User: The target is the head-to-tail stopper: MERIDVWRGEAETDADGNTVQGPLTLITSFDGLVAPASTPETVSEESSGVTFDHTIYIRSAEPTGILDTDLIGVRGRRVPVDGVVCEWRKHDGTHVGDVVNVKLKEG
The starting antibody Fv, with heavy (HC) and light (LC) chains each numbered sequentially: VH: QVQLLESGAVLARPGTSVKISCKASGFNLSKSIMHWVKQRPGQGLEWIGGNNVELRNPMYDPKFQGRVTITADTSTSTVFMELSSLRSEDTAVYYCARQLYRQLDYWGQGTLVTVSS VL: DIQMTQSPSSLSASVGDRVTITCKASQDIDNDLSWYQQKPEKAPKSLIYYASNLKDGVPSRFSGSGSGTDYTLTISSLQPEDFATYYCLQMYSFPLTFGGGTKVEIK

In silico complex, binder last:
């Protein structure tokens, strides 16, 4: 289990009524299991490294509230959520937690 | 005007529990992230934990995990910290603090907890 | 966990002196460091956030600088009301961690 930090820039309304991104803020933390993808199919356009998909399993009694626009602090890095946050359920449909995908560089 | 008003000083015996409160005014607690900070007499500041009130997700320093519970009651605009299995090293002032952006911008006046036999 | 090493632990200085206090993080914290002033028997007060941003109402003799792992609080001309203990705080990753504090005594 690893610490999973959540960063969010809150939407704000400026003086003209437009929606703008507020400052990025550390808003919460969970314990999660970080699992790398078994086959790295992604190849860097540069020769500098390989990006691997990682899946983070977070157990929670209720949905975590992590948004697909959040940034995830994990293993000393701050990376965007890859795709959407998915609900993790038992076979009987009971909520277990959320599944959060990220891309982490290695090398 | 932002204000955090903590409950009064507590004298407690070892092995018991204490629950202290922090009443918030001047801002929307239900959208806030609130923290608790410990300071032993003559010592530095130590983060105990926090709570994202909107997400109802408390976070704790591992040193306090299992002994501390941080909760909020948005209907009374109050946050709470309960510390169990009290021991002498828990004698300290306990501050609540509001997180705004990347700082703890407002602090309660502190609650002295004294643990003695 | 991110360790914050604050130095010096104490210092004595005269009114008008330039005072420098440092905090060193055990890893890069991306300027996510704030400074607090605490007078005896009082709650801490926020001075500086995000390494260098002065909180409204804080005298301009206070300034913050640094990046990466090394951060500095400077008081350009020490005043009698600056007698206090100063703390840094990193808010880059949970658990949040304070430096050990610097007690500033005025001669």

Advisor: All structures and binding changes here are computed predictions, not measurements.

User: HC Y101, in CDR-H3, rests on target P23, and LC Y92, in CDR-L3, on target W7. How do HC Y101→F and LC Y92→S together change binding?

Advisor: They leave predicted binding about as is, so the starting design remains the reference. F101 keeps P23 and adds target E12, while the small S92 only grazes W7. LC D32 gains a salt bridge to target R78, and LC S93 loses its hydrogen bond to target D5. Gains and losses may cancel.

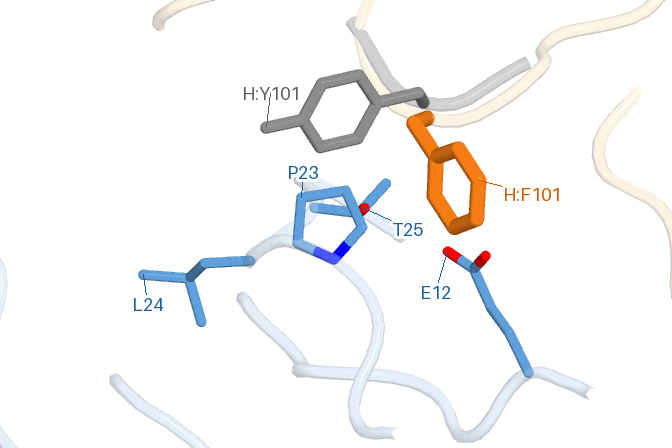
HC Y101→F near target E12, P23, L24 and T25, with the old side chain gray, the new one orange and the target blue. These views use one predicted model apiece and draw its polar contacts as dashes; the text goes by what most predictions agree on, which may be fewer bonds.

User: HC I33, in CDR-H1, sits against I27 on a target strand. Can I order HC I33→Y without worrying about losing binding?

Advisor: No, binding likely drops sharply. The candidate has no reliable predicted pose, perhaps because tyrosine's ring is too bulky for the space beside I27.

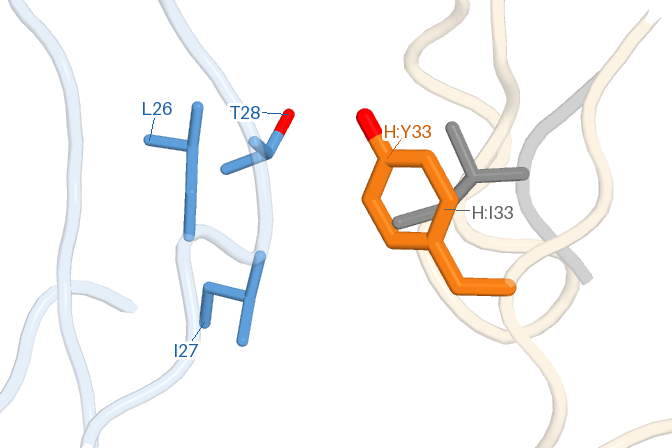
HC I33→Y with target L26, I27 and T28.

User: HC P58, in CDR-H2, has no lasting contact with the target. Is HC P58→K worth synthesizing for tighter binding?

Advisor: Yes, it is predicted to bind better and becomes the reference. K58 merely brushes target S29, while HC L55 eases off target T28 and LC S93 loses its bond to target D5. These contacts don't explain the gain, though removing proline may let the loop settle more comfortably.

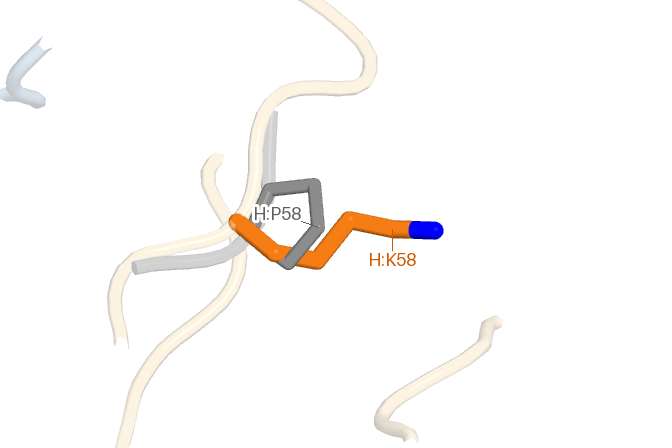
HC P58→K, with no target residue close enough to show.

User: LC F94, in CDR-L3, lies against target R3, L26, T28 and S29, and its backbone hydrogen-bonds to R3. Does LC F94→L compromise recognition?

Advisor: Yes, predicted recognition suffers badly, and no convincing complex emerges. Leucine is still hydrophobic, but probably cannot cover this patch as the broad, flat ring does.

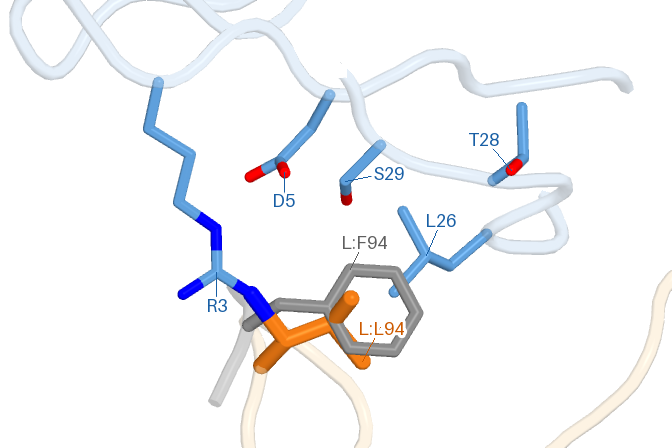
LC F94→L among target R3, D5, L26, T28 and S29.

User: HC N57, in CDR-H2, hydrogen-bonds to target T28 and the S29 backbone, and touches F30. HC Q99, in CDR-H3, bonds to the target's L26 backbone. How do HC N57→D and HC Q99→M together change affinity?

Advisor: They probably lower it greatly, and the pose becomes uncertain. Each swap removes an amide that can donate hydrogen bonds, which may loosen the hold on this strand. This candidate cannot separate their effects.

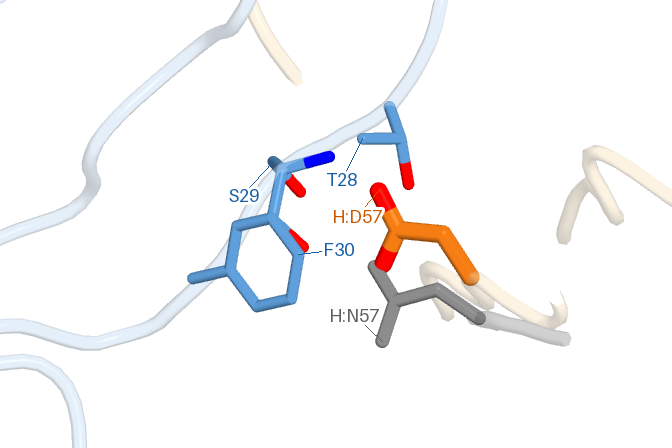
HC N57→D, laid onto the reference pose, beside target T28, S29 and F30.

User: HC L55, in CDR-H2, now skims target R8, I27, T28, T64 and G65, and LC P95, in CDR-L3, skims target R3. Do HC L55→Q and LC P95→T hurt binding?

Advisor: Yes, the pair is predicted to hurt severely, leaving no trustworthy pose. Such light contacts hardly account for that. The proline may shape the loop carrying LC F94, or glutamine may be too polar for its site, but neither swap is isolated.

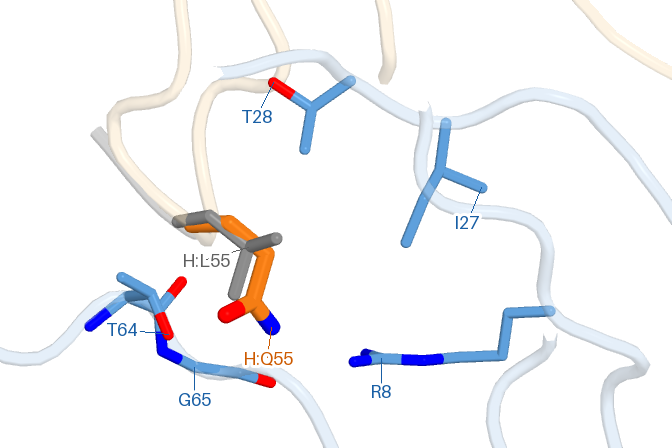
HC L55→Q, laid onto the reference pose, near target R8, I27, T28, T64 and G65.

User: Back to HC I33 and its contact with target I27. Explain briefly how HC I33→L changes binding.

Advisor: It erodes predicted binding. L33 still meets I27, so the contacts alone don't show why. Leucine has the same size but branches farther from the backbone, which suggests that shape matters here as well as hydrophobicity.

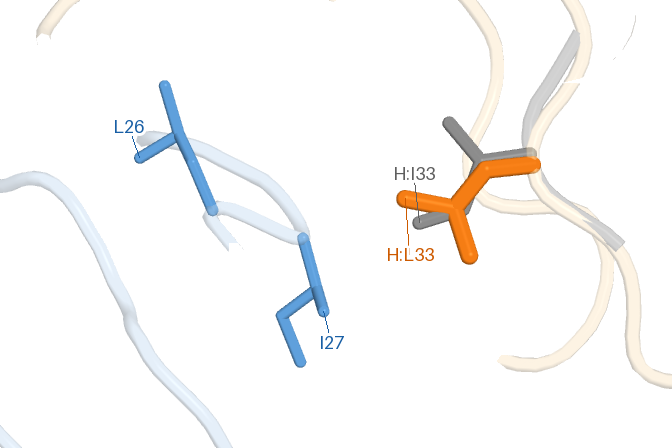
HC I33→L next to target L26 and I27.

User: The reference still has LC F94 against target R3, L26, T28 and S29. Can I order LC F94→N without risking binding?

Advisor: No, expect a steep drop, with no dependable pose. Asparagine is smaller and polar. Taken with the leucine candidate, this suggests that the patch needs the ring's broad surface.

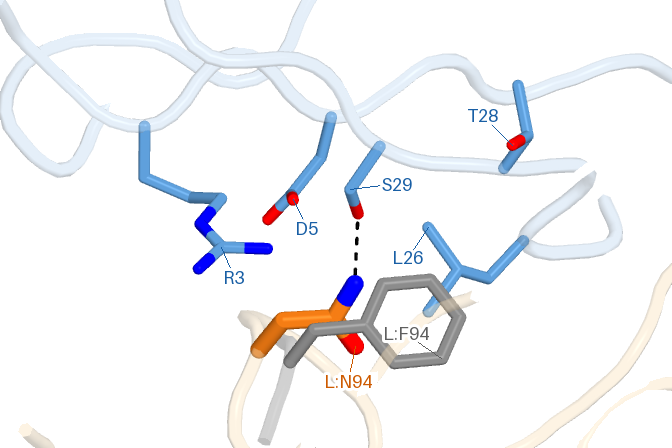
LC F94→N with target R3, D5, L26, T28 and S29.

User: HC I33 touches target I27, and HC N52, in CDR-H2, hydrogen-bonds to that residue's backbone. Is HC I33→T with HC N52→Y worth making?

Advisor: No, it probably binds far worse, and its placement on the target is unresolved. Threonine offers less nonpolar surface, and tyrosine is likely too long to reproduce asparagine's bond. Either or both could be responsible.

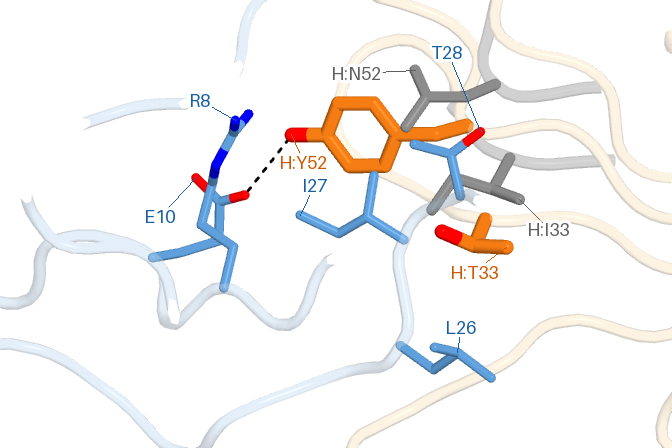
HC N52→Y and HC I33→T near target R8, E10, L26, I27 and T28.

User: HC Q99 bonds to the target's L26 backbone. Does HC Q99→M on its own compromise recognition?

Advisor: Yes, predicted recognition weakens. M99 only grazes target T25 and L26, and the hydrogen bond is gone, which likely explains the loss. The earlier pair fares worse still, hinting that HC N57→D adds a cost there.

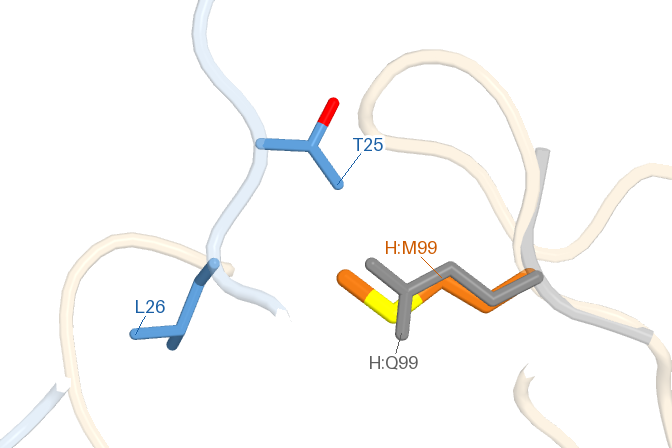
HC Q99→M beside target T25 and L26.

User: At that same contact with the L26 backbone, how does HC Q99→F change affinity?

Advisor: It probably lowers it. The ring settles against target T25 but cannot make the hydrogen bond. As with methionine, a nonpolar side chain seems a poor partner for the strand's polar backbone.

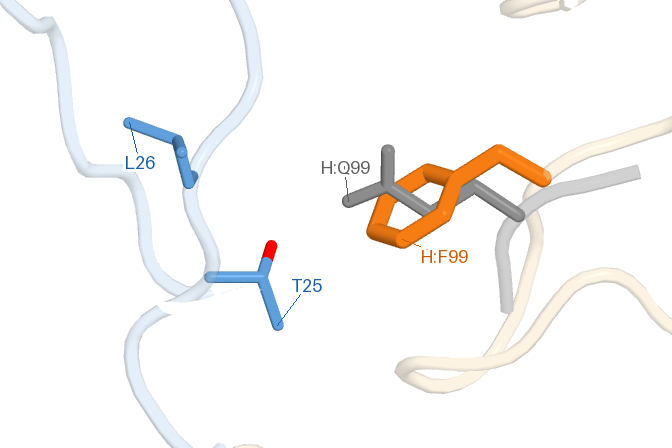
HC Q99→F beside target T25 and L26.

User: In the reference, HC Y101 hydrogen-bonds to target E12 and rests on P23 and T25. HC R102 bonds to the target's L24 backbone and lies close to its R78. Do HC Y101→K and HC R102→Q hurt binding?

Advisor: No, they are predicted to help, and both join HC K58 in the reference. K101 only brushes T25, Q102 keeps the L24 bond, and LC D32 now meets target W7. Relief of repulsion between HC R102 and target R78 is a plausible reason, though neither swap can be credited alone.

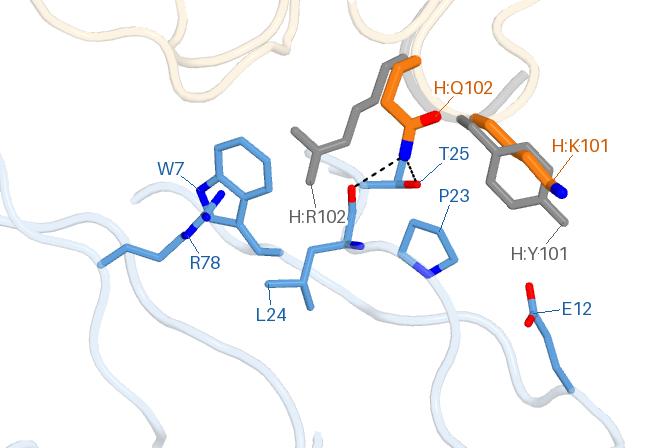
HC R102→Q and HC Y101→K with target W7, E12, P23, L24, T25 and R78.

User: HC L55 now leans on G65 in a target loop, and LC D32, in CDR-L1, on target W7. What do HC L55→G and LC D32→G do to binding?

Advisor: They erode it heavily in the prediction. Neither glycine keeps a stable contact with the target. Losing the side chains removes packing and may make both loops floppier, but each swap's share is unknown.

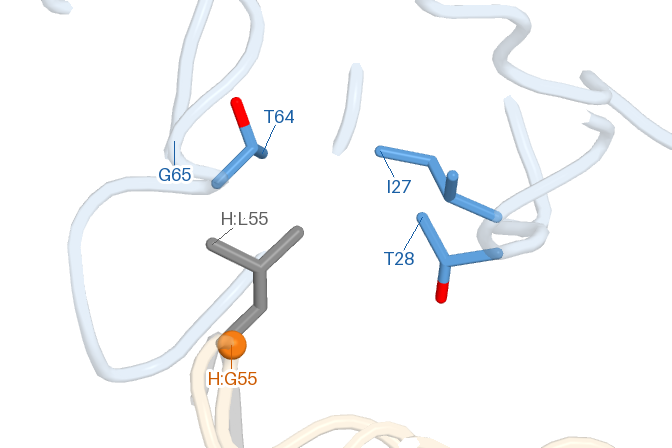
HC L55→G near target I27, T28, T64 and G65.

User: With LC D32 still against target W7, can I order LC D32→N without worrying about binding?

Advisor: Yes, binding should improve, and this candidate becomes the reference. N32 touches W7 just as aspartate does, so that contact doesn't explain the gain. A neutral amide of similar size may be easier to bury beside tryptophan than a charged carboxylate.

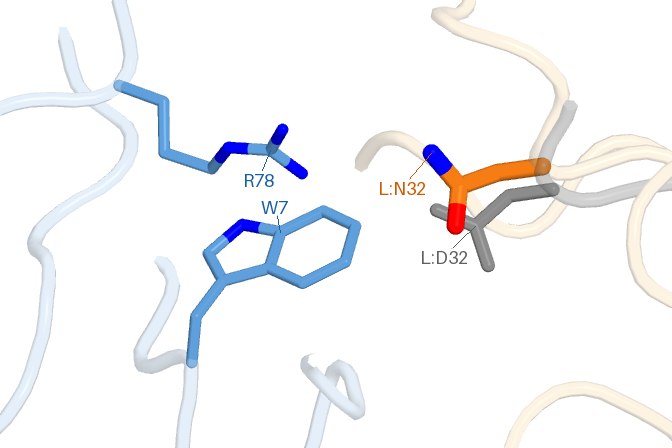
LC D32→N with target W7 and R78.

User: HC Q102 now touches target T25 and bonds to the L26 backbone. LC F94 covers target L26, T28 and S29, with its own backbone bonded to R3 and D5. Is HC Q102→F with LC F94→R worth synthesizing?

Advisor: No, it probably binds much worse. F102 lies along target P23, L24 and T25 but loses the hydrogen bond. R94 keeps the backbone bond to R3, hydrogen-bonds to target S29 and the F30 backbone, and forms a salt bridge with target D31, yet gives up D5, L26 and T28. The new contacts apparently cannot repay those losses. The result fits the other LC F94 swaps, although HC Q102→F may contribute.

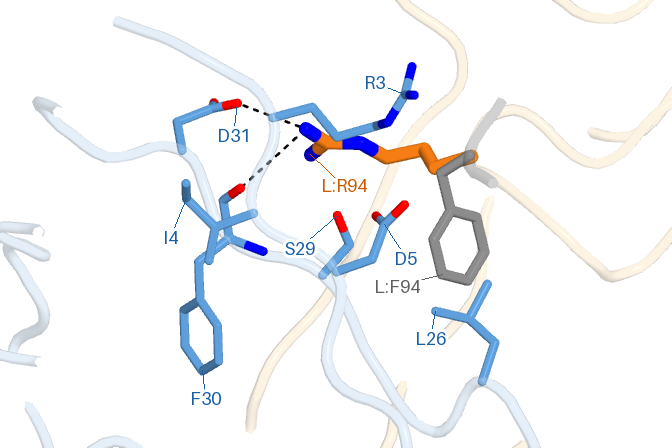
LC F94→R among target R3, I4, D5, L26, S29, F30 and D31.

User: Which design is best overall?

Advisor: The one carrying HC P58→K, HC Y101→K, HC R102→Q and LC D32→N. It has a confidently modelled interface and is predicted to bind far better than the start.

Its sequence is: VH: QVQLLESGAVLARPGTSVKISCKASGFNLSKSIMHWVKQRPGQGLEWIGGNNVELRNKMYDPKFQGRVTITADTSTSTVFMELSSLRSEDTAVYYCARQLKQQLDYWGQGTLVTVSS VL: DIQMTQSPSSLSASVGDRVTITCKASQDIDNNLSWYQQKPEKAPKSLIYYASNLKDGVPSRFSGSGSGTDYTLTISSLQPEDFATYYCLQMYSFPLTFGGGTKVEIK

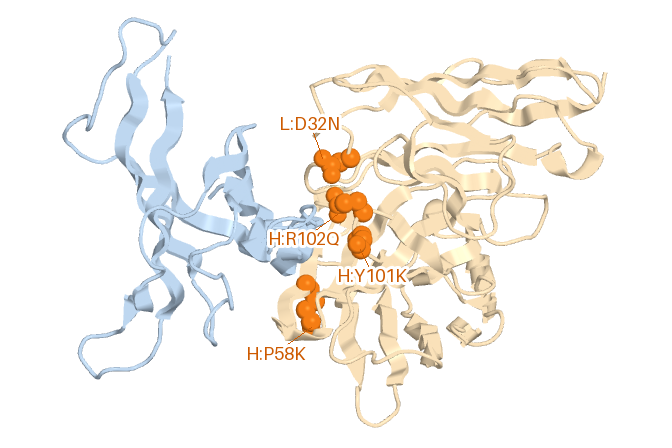
The whole final complex, with the target pale blue, the binder pale orange and the changed side chains as orange spheres.

User: What does this target want from a binder?

Advisor: The predictions favor a close fit along the target strand from T25 to F30. Amides at HC N52, N57, Q99 and Q102 hydrogen-bond to its backbone, with the clearest evidence for keeping Q99. Packing comes from the aromatic ring of LC F94 over L26, T28 and S29, and from HC I33 against I27, where even leucine falls short.

Around that strand, the favored design sets neutral LC N32 and LC Y92 against target W7, and HC L55 against target G65. Salt bridges join HC R56 to target E62 and LC D30 to target R78, though no swap tests them. Lysine is preferred over proline at HC 58, and the HC K101 and Q102 pair over tyrosine and arginine.

The predictions argue against replacing LC F94, reshaping HC I33, trading the strand's amide partners for hydrophobic groups, or cutting HC L55 and LC 32 back to glycine together. More tentatively, they also disfavor positive charge close to target R78.